# Designing a nanobody against a DUF4625 protein

The target is the DUF4625 domain-containing protein from Mariniphaga sediminis.

Target sequence: MKTKLFLLALTLTTALFFTSCNDEDEIPRPEITGFELGIDNNKTGHIGHDVHVDAKITAPGKIEKVRVVIHPEGEHESKSATFLSEEEEWKVDSIYTEFSGLKNATFHKHIDIPDYAKEGDYHFHFIVTDMEGNQASLDEELEIMHGDGHSH

Starting nanobody, numbered sequentially: QVQLVESGGGSVQAGGSLRLSCAASGSTSSIYGRGWFRQAPGKEREGVAALLKLLDLTYYANSVKGRFTVSLDNAKNTVYLQMNSLKPEDTALYYCAARVKLGGYLDDPEDYAYWGQGTQVTVSA

A model of the two together, with the target as the first chain:
């Protein structure tokens, strides 16, 4: 009885020691769930209108910021989305800090699609950064269409 | 297809520095970001650092923050990992990786499409 209890306690201590040493960086990363882009998650937007973005964010490390980036398809590592001043191309790089310090949030925003935006395929990125420096991101394809009279 | 070739590994004493390089060739216009991973014997492969140049975004594992720096030379298609203040715990096989999407986790191997063969880093006490 005493010997088995002593061995059990020693084993538990050893396991906790190894687990603790290996898990020092264990604040879980953010999670993005319930994501929707466009009406009924249709991944489309119309020039001169807006597109809505919905997401649930869980961040045990507390949300620092949410970043939304939209750029034309075909942009790669040799380019930077931070240059939003290029003429004739629609790009978005928006940072939302209103959720700072929260462990759970519902993101609900509308993003205007200006009249100068070109039809075609875009990449949409949703990036959550927590106060521990962990990041999660979600990619979607977004189709931008000319809305010439077919909206109801 | 993208090919990744690491170099710059070796042996160093604790407190020393190494710079790893990873040259990319082939269809490199499809690359959205670069990652560095490492694997010690008997351990899972772990994310070390990542760079998404398009977003001006970097990631570092907590164990290497302040000691390691990732950078990219676009003209050479080469990503670097500057490793300073090296510790015996940094001993591992280091892999370069490339991703063709921005979404997911920067430290998740499943989010990277292309991998190098790895370069050994050994840090003596």
């Amino acid at each position: 009885m005493k010997t088995k209890l002593f061995l059990l306690a020693l084993t538990l201590t050893t396991a906790l020691f190894f687990t603790s040493c290996n898990d020092e960086d264990e604040i879980p990363r953010p999670e993005i769930t319930g994501f929707e882009l466009g009406i009924d998650n249709n991944k489309t937007g119309h020039i001169g209108h807006d597109v809505h973005v919905d997401a649930k964010i869980t961040a045990p490390g507390k949300i620092e910021k949410v970043r939304v980036v939209i750029h034309p398809e075909g942009e790669h590592e040799s380019k930077s989305a931070t240059f939003l001043s290029e003429e004739e191309e629609w790009k978005v790089d928006s940072i939302y800090t209103e959720f700072s310090g929260l462990k759970n949030a519902t993101f609900h925003k509308h993003i205007d699609i200006p009249d100068y935006a070109k039809e075609g395929d875009y990449h949409f990125h949703f990036i959550v950064t927590d106060m521990e420096g962990n990041q999660a991101s979600l990619d979607e394809e977004l189709e931008i269409m000319h809305g010439d009279g077919h909206s109801h | 297809q993208v090919q990744l070739v690491e170099s710059g590994g070796g042996s160093v004493q604790a407190g020393g520095s190494l710079r790893l390089s990873c040259a990319a060739s082939g269809s490199t216009s499809s690359i959205y970001g670069r990652g560095w991973f490492r694997q010690a014997p008997g351990k899972e492969r772990e994310g070390v650092a990542a760079l998404l140049k398009l977003l001006d975004l970097t990631y570092y594992a907590n164990s290497v923050k302040g000691r390691f720096t990732v950078s990219l030379d676009n003209a050479k298609n080469t990503v670097y990992l500057q490793m300073n203040s090296l510790k015996p715990e940094d001993t591992a096989l280091y892999y370069c990786a490339a991703r063709v999407k921005l979404g997911g986790y920067l430290d998740d191997p499943e989010d990277y499409a292309y991998w190098g063969q790895g370069t050994q880093v050994t840090v003596s006490a």

However believable, the structures and binding effects described here are computed, not measured.

## Trial 1: L57R

What does arginine do at CDR2 position 57?

Prediction: L57R is expected to hurt. Binder L57 rests against target I127, whereas the mutant has no reliable pose. A charged side chain probably suits that hydrophobic neighbor poorly. The starting design remains the current lead.

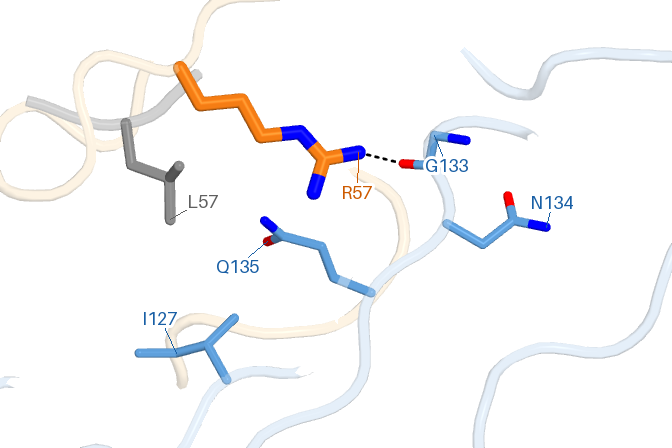
L57R near target I127 and Q135, with the old side chain gray, the new one orange and target residues blue. Each close-up shows one of several predicted models, with close polar atoms joined by dashes; the text goes by what most predictions agree on, which may be fewer bonds.

## Trial 2: Y32F, L54I, G103P

How does one mutation in each CDR fare?

Prediction: Y32F, L54I and G103P bring a predicted loss. Binder Y32 and L54 originally meet target H123 and H71, and the G103 backbone hydrogen-bonds to target D139. Proline may distort that backbone, but the mutant's placement is too uncertain to tell.

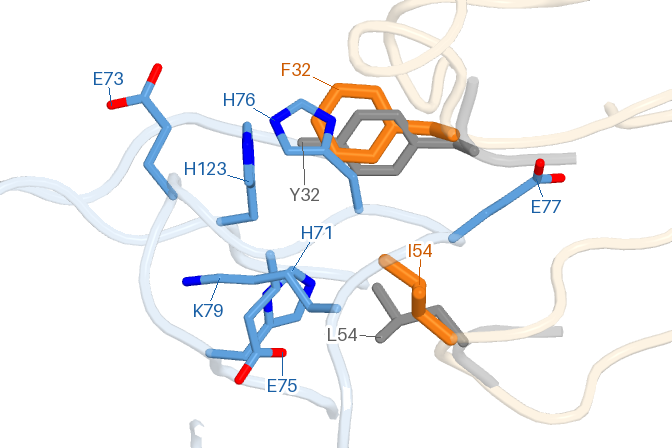
L54I and Y32F near target H71, E75 and H123.

## Trial 3: G33L, L55F, L106V

What follows from resizing three nonpolar residues?

Prediction: Together, G33L, L55F and L106V are expected to hurt. Of the original trio, binder L55 does most, touching target V69 and I127 and making a backbone hydrogen bond to target R67. Phenylalanine may crowd this spot, though no dependable pose confirms it.

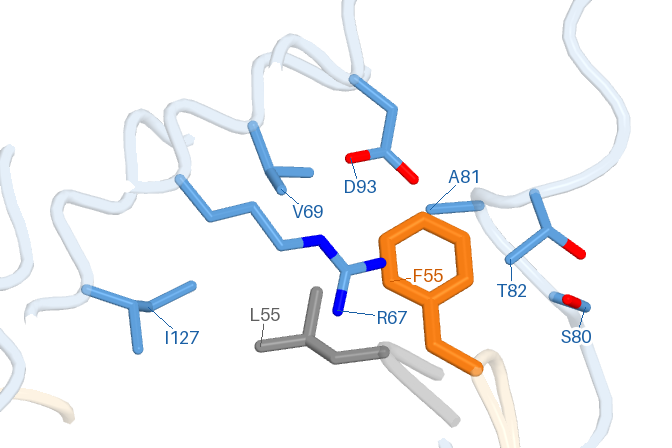
L55F overlaid on the earlier pose, near target R67, V69 and I127.

## Trial 4: G103S

Does a small polar side chain matter in CDR3?

Prediction: G103S gives a predicted gain and enters the current lead. Serine keeps the backbone hydrogen bond to target D139, adds a bond to that residue's backbone and packs against it. Its short, hydroxyl-bearing side chain seems to reach what glycine cannot.

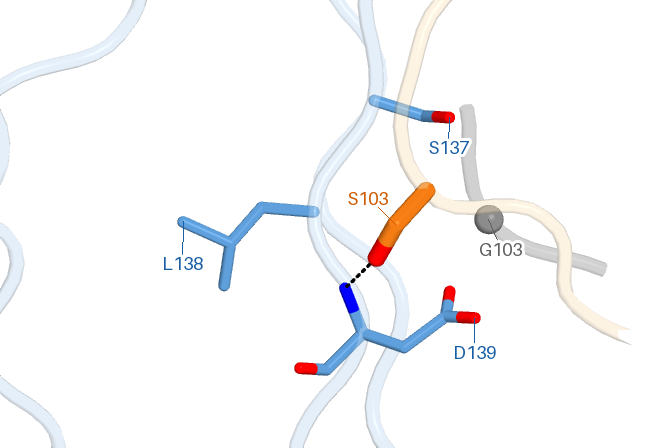
G103S beside target S137, L138 and D139.

## Trial 5: L57Q, K101Y, L102I

What if a polar CDR2 substitution accompanies two CDR3 mutations?

Prediction: A large loss is predicted for L57Q, K101Y and L102I. In the current lead, L57 contacts target Q135, while L102 lies against target H125, I127 and S137, its backbone bonding to S137 and D139. Isoleucine branches nearer the backbone and might disturb this fit, but the mutant cannot be placed reliably, and any of the three could be responsible.

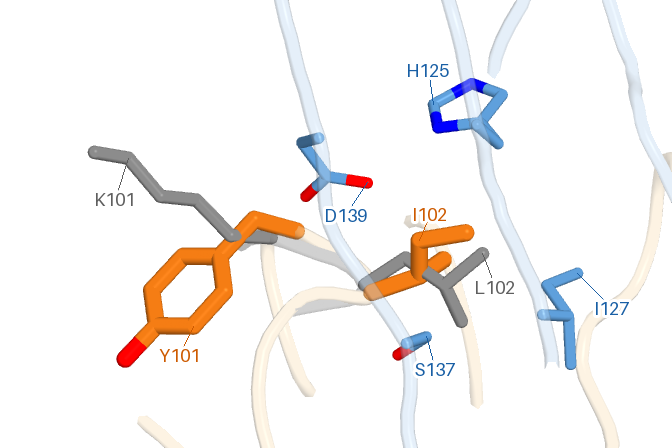
L102I and K101Y near target H125, I127, S137 and D139.

## Trial 6: Y105N

How does asparagine compare with this CDR3 tyrosine?

Prediction: Y105N is expected to hurt. Binder Y105 presses against target R29 and A136 and hydrogen-bonds to the backbone of target P30. Asparagine, probably too short for both jobs, only grazes target G133 and Q135. The nanobody shifts: its S29 and Y32 gain bonds to target H76 and H71, but its L102 and S103 lose bonds to target D139.

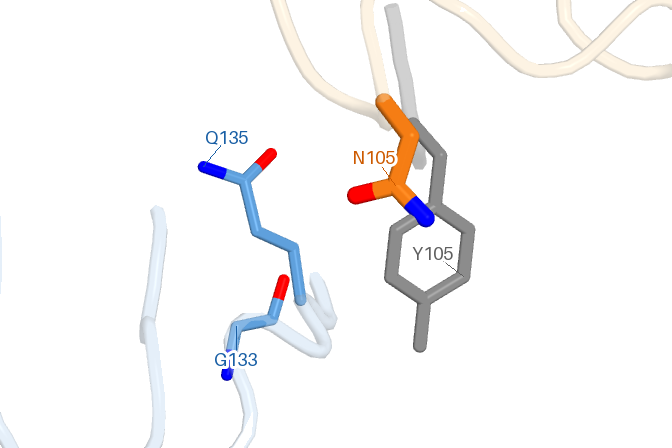
Y105N near target G133 and Q135, with the old binder overlaid on the new pose.

## Trial 7: L52F

What does an aromatic ring do at CDR2 position 52?

Prediction: L52F is expected to help and joins G103S in the current lead. Neither side chain steadily touches the target, but binder Y32 gains hydrogen bonds to target H71 and H125. The ring may act indirectly, by adjusting how the loops sit.

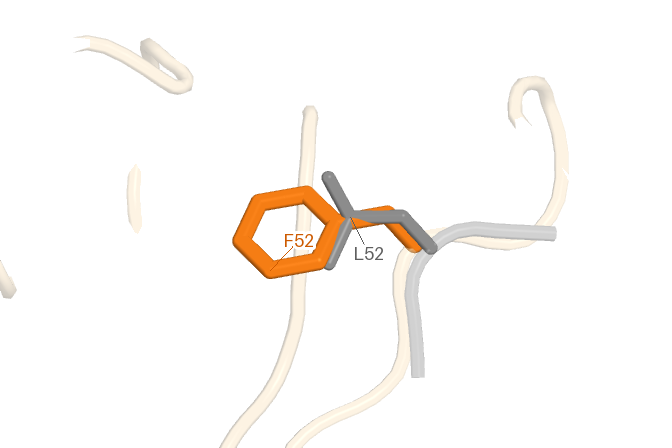
L52F, with no target residue close enough to draw.

## Trial 8: K53P, K101G, L102Y

What happens when two lysines and a leucine are replaced?

Prediction: K53P, K101G and L102Y add up to a predicted loss. Binder Y102 packs against target H125 and D139 but gives up leucine's contacts with I127 and S137. Binder P53 and I31 settle against target E77, while binder Y32 trades its bonds to target H71 and H125 for one to H123. The new contacts apparently fail to compensate.

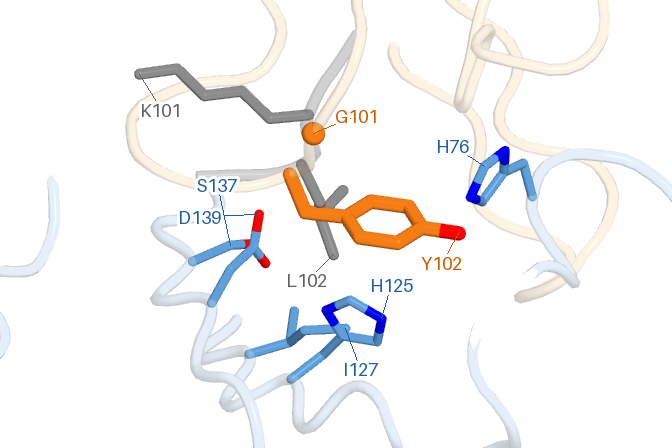
L102Y and K101G near target H125, I127, S137 and D139.

## Trial 9: L54D, L102Y, E110K

How does Y102 fare alongside two charge changes?

Prediction: The combination of L54D, L102Y and E110K is expected to hurt. Binder D54 loses leucine's packing against target E75, perhaps through charge repulsion, and binder K110 makes no steady contact. Binder Y102 again meets target H125 and D139, while binder Y32 loses both histidine bonds.

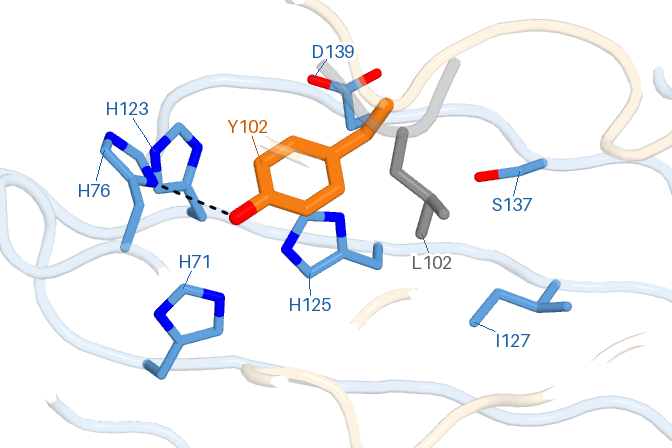
L102Y near target H71, H125, S137 and D139.

## Trial 10: L102Y

What does this tyrosine do alone?

Prediction: L102Y causes a large predicted loss. Leucine's packing and backbone bonds give way to a glancing contact with target D139, and binder Y32 loses its bond to target H71. The larger ring seems not to fit these surroundings.

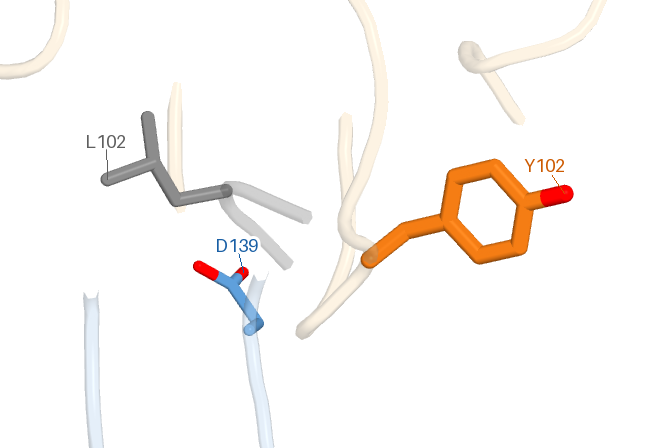
L102Y near target D139, with the old binder overlaid on the new pose.

## Trial 11: Y32S, K101G, L102Y

What if Y102 comes with smaller residues at 32 and 101?

Prediction: Y32S, K101G and L102Y yield a predicted gain, and all enter the current lead. Binder Y102 lies against target H125 and D139, with a backbone bond to S137. Binder S32 no longer reaches target H71 or H125, while binder L57 gains packing against target I127 and Q135.

Tyrosines at 32 and 102 may compete for space around target H125, so shrinking one could accommodate the other. This fits the three unfavorable L102Y variants, which all retain Y32, although Y32S is never tested alone.

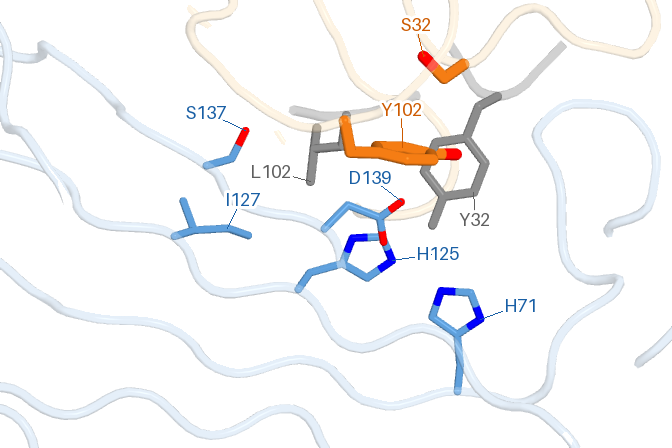
L102Y and Y32S near target H71, H125 and D139.

## Trial 12: S29R, L57K, Y59L

How do two positive charges and a leucine affect binding?

Prediction: S29R, L57K and Y59L are expected to hurt badly. Binder S29 and Y59 only brush the target beforehand, whereas L57 sits against target I127 and Q135. No trustworthy pose emerges, but the result echoes L57R, making charge at 57 a suspect.

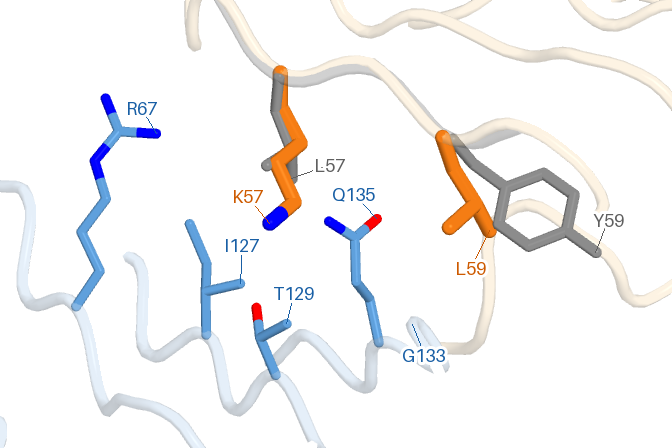
L57K and Y59L overlaid on the earlier pose, near target I127, G133 and Q135.

## Trial 13: L55I, D56L, Y105Q

What comes of changing two CDR2 neighbors along with position 105?

Prediction: The predicted loss from L55I, D56L and Y105Q is large. In the current lead, L55 contacts target R67, V69 and H125, and Y105 contacts target R29, P30, Q135 and A136. Disturbing both anchors is a likely cause, though the mutant's pose is unresolved.

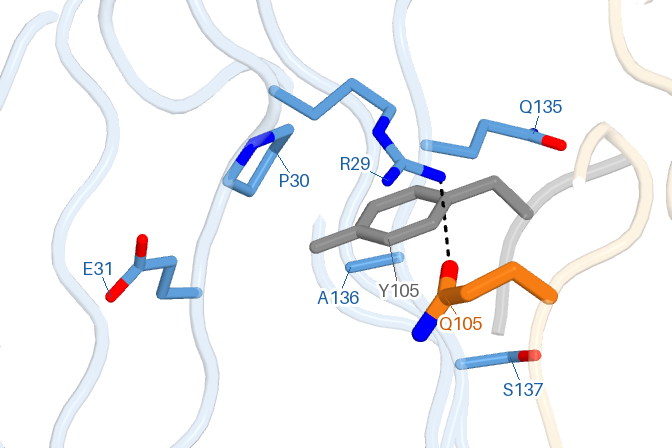
Y105Q near target R29, P30, Q135 and A136.

## Trial 14: K53P, D111E, A113E

How does a more negative nanobody with a CDR2 proline fare?

Prediction: K53P, D111E and A113E are expected to help and pass into the current lead. None of the new residues steadily touches the target. Binder position 53 loses its contact with target E77, binder L57 loosens from target I127 and Q135, and binder G104 loses a bond to target S137. The contacts do not explain this gain.

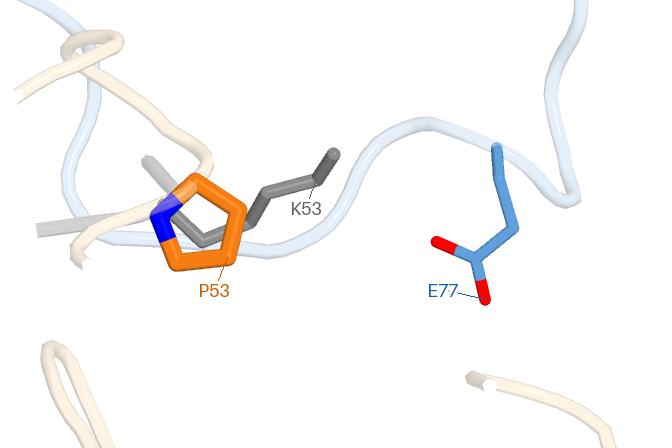
K53P near target E77.

## Trial 15: L55E, L57R, G101L

What if two CDR2 leucines become charged and position 101 grows?

Prediction: L55E, L57R and G101L produce a large predicted loss, leaving the current lead unchanged. Glutamate probably cannot replace binder L55 against target V69 and H125, and L57R is already unfavorable in the starting design. With no convincing pose, the blame cannot be divided.

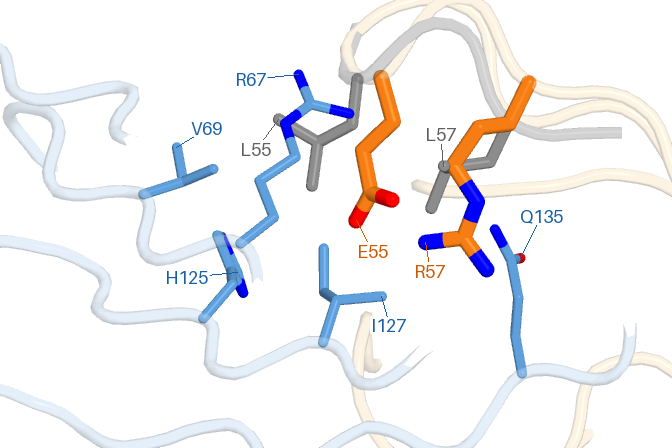
L55E and L57R overlaid on the earlier pose, near target R67, V69, H125 and I127.

## The design with Y32S, L52F, K53P, K101G, L102Y, G103S, D111E and A113E

The best design comes from trial 14, with a large predicted gain over the start and a confidently modelled interface.

Final sequence: QVQLVESGGGSVQAGGSLRLSCAASGSTSSISGRGWFRQAPGKEREGVAALFPLLDLTYYANSVKGRFTVSLDNAKNTVYLQMNSLKPEDTALYYCAARVGYSGYLDDPEEYEYWGQGTQVTVSA

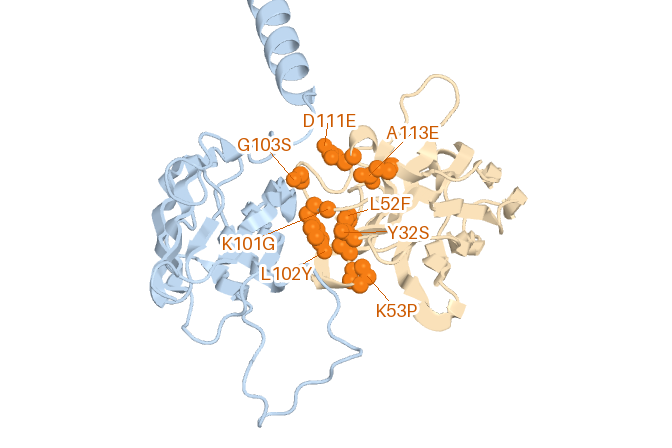
The final complex, with the target pale blue, the binder pale orange and side chains that differ from the start as orange spheres.

## What does this target want from a binder?

The predictions favor a CDR3 whose residues 102 to 104 hydrogen-bond through their backbone to the target strand bearing S137 and D139. Serine at binder 103 adds side-chain bonds to target D139. Binder 102 needs a side chain that packs against target H125: leucine when Y32 is present, or tyrosine together with S32 and G101. Binder Y105 supplies a ring against target R29 and A136 and a bond to P30, while binder D107, never varied here, forms a salt bridge with target R29.

In CDR2, the predictions favor leucine at 55 against target V69 and H125, leucine at 57 despite its light final contact, and phenylalanine at 52, apparently as indirect support. They disfavor arginine at 57, asparagine at 105 and tyrosines at both 32 and 102. Other replacements tried at 55, 57 and 105, and proline at 103, also look risky, though they appear only alongside other mutations.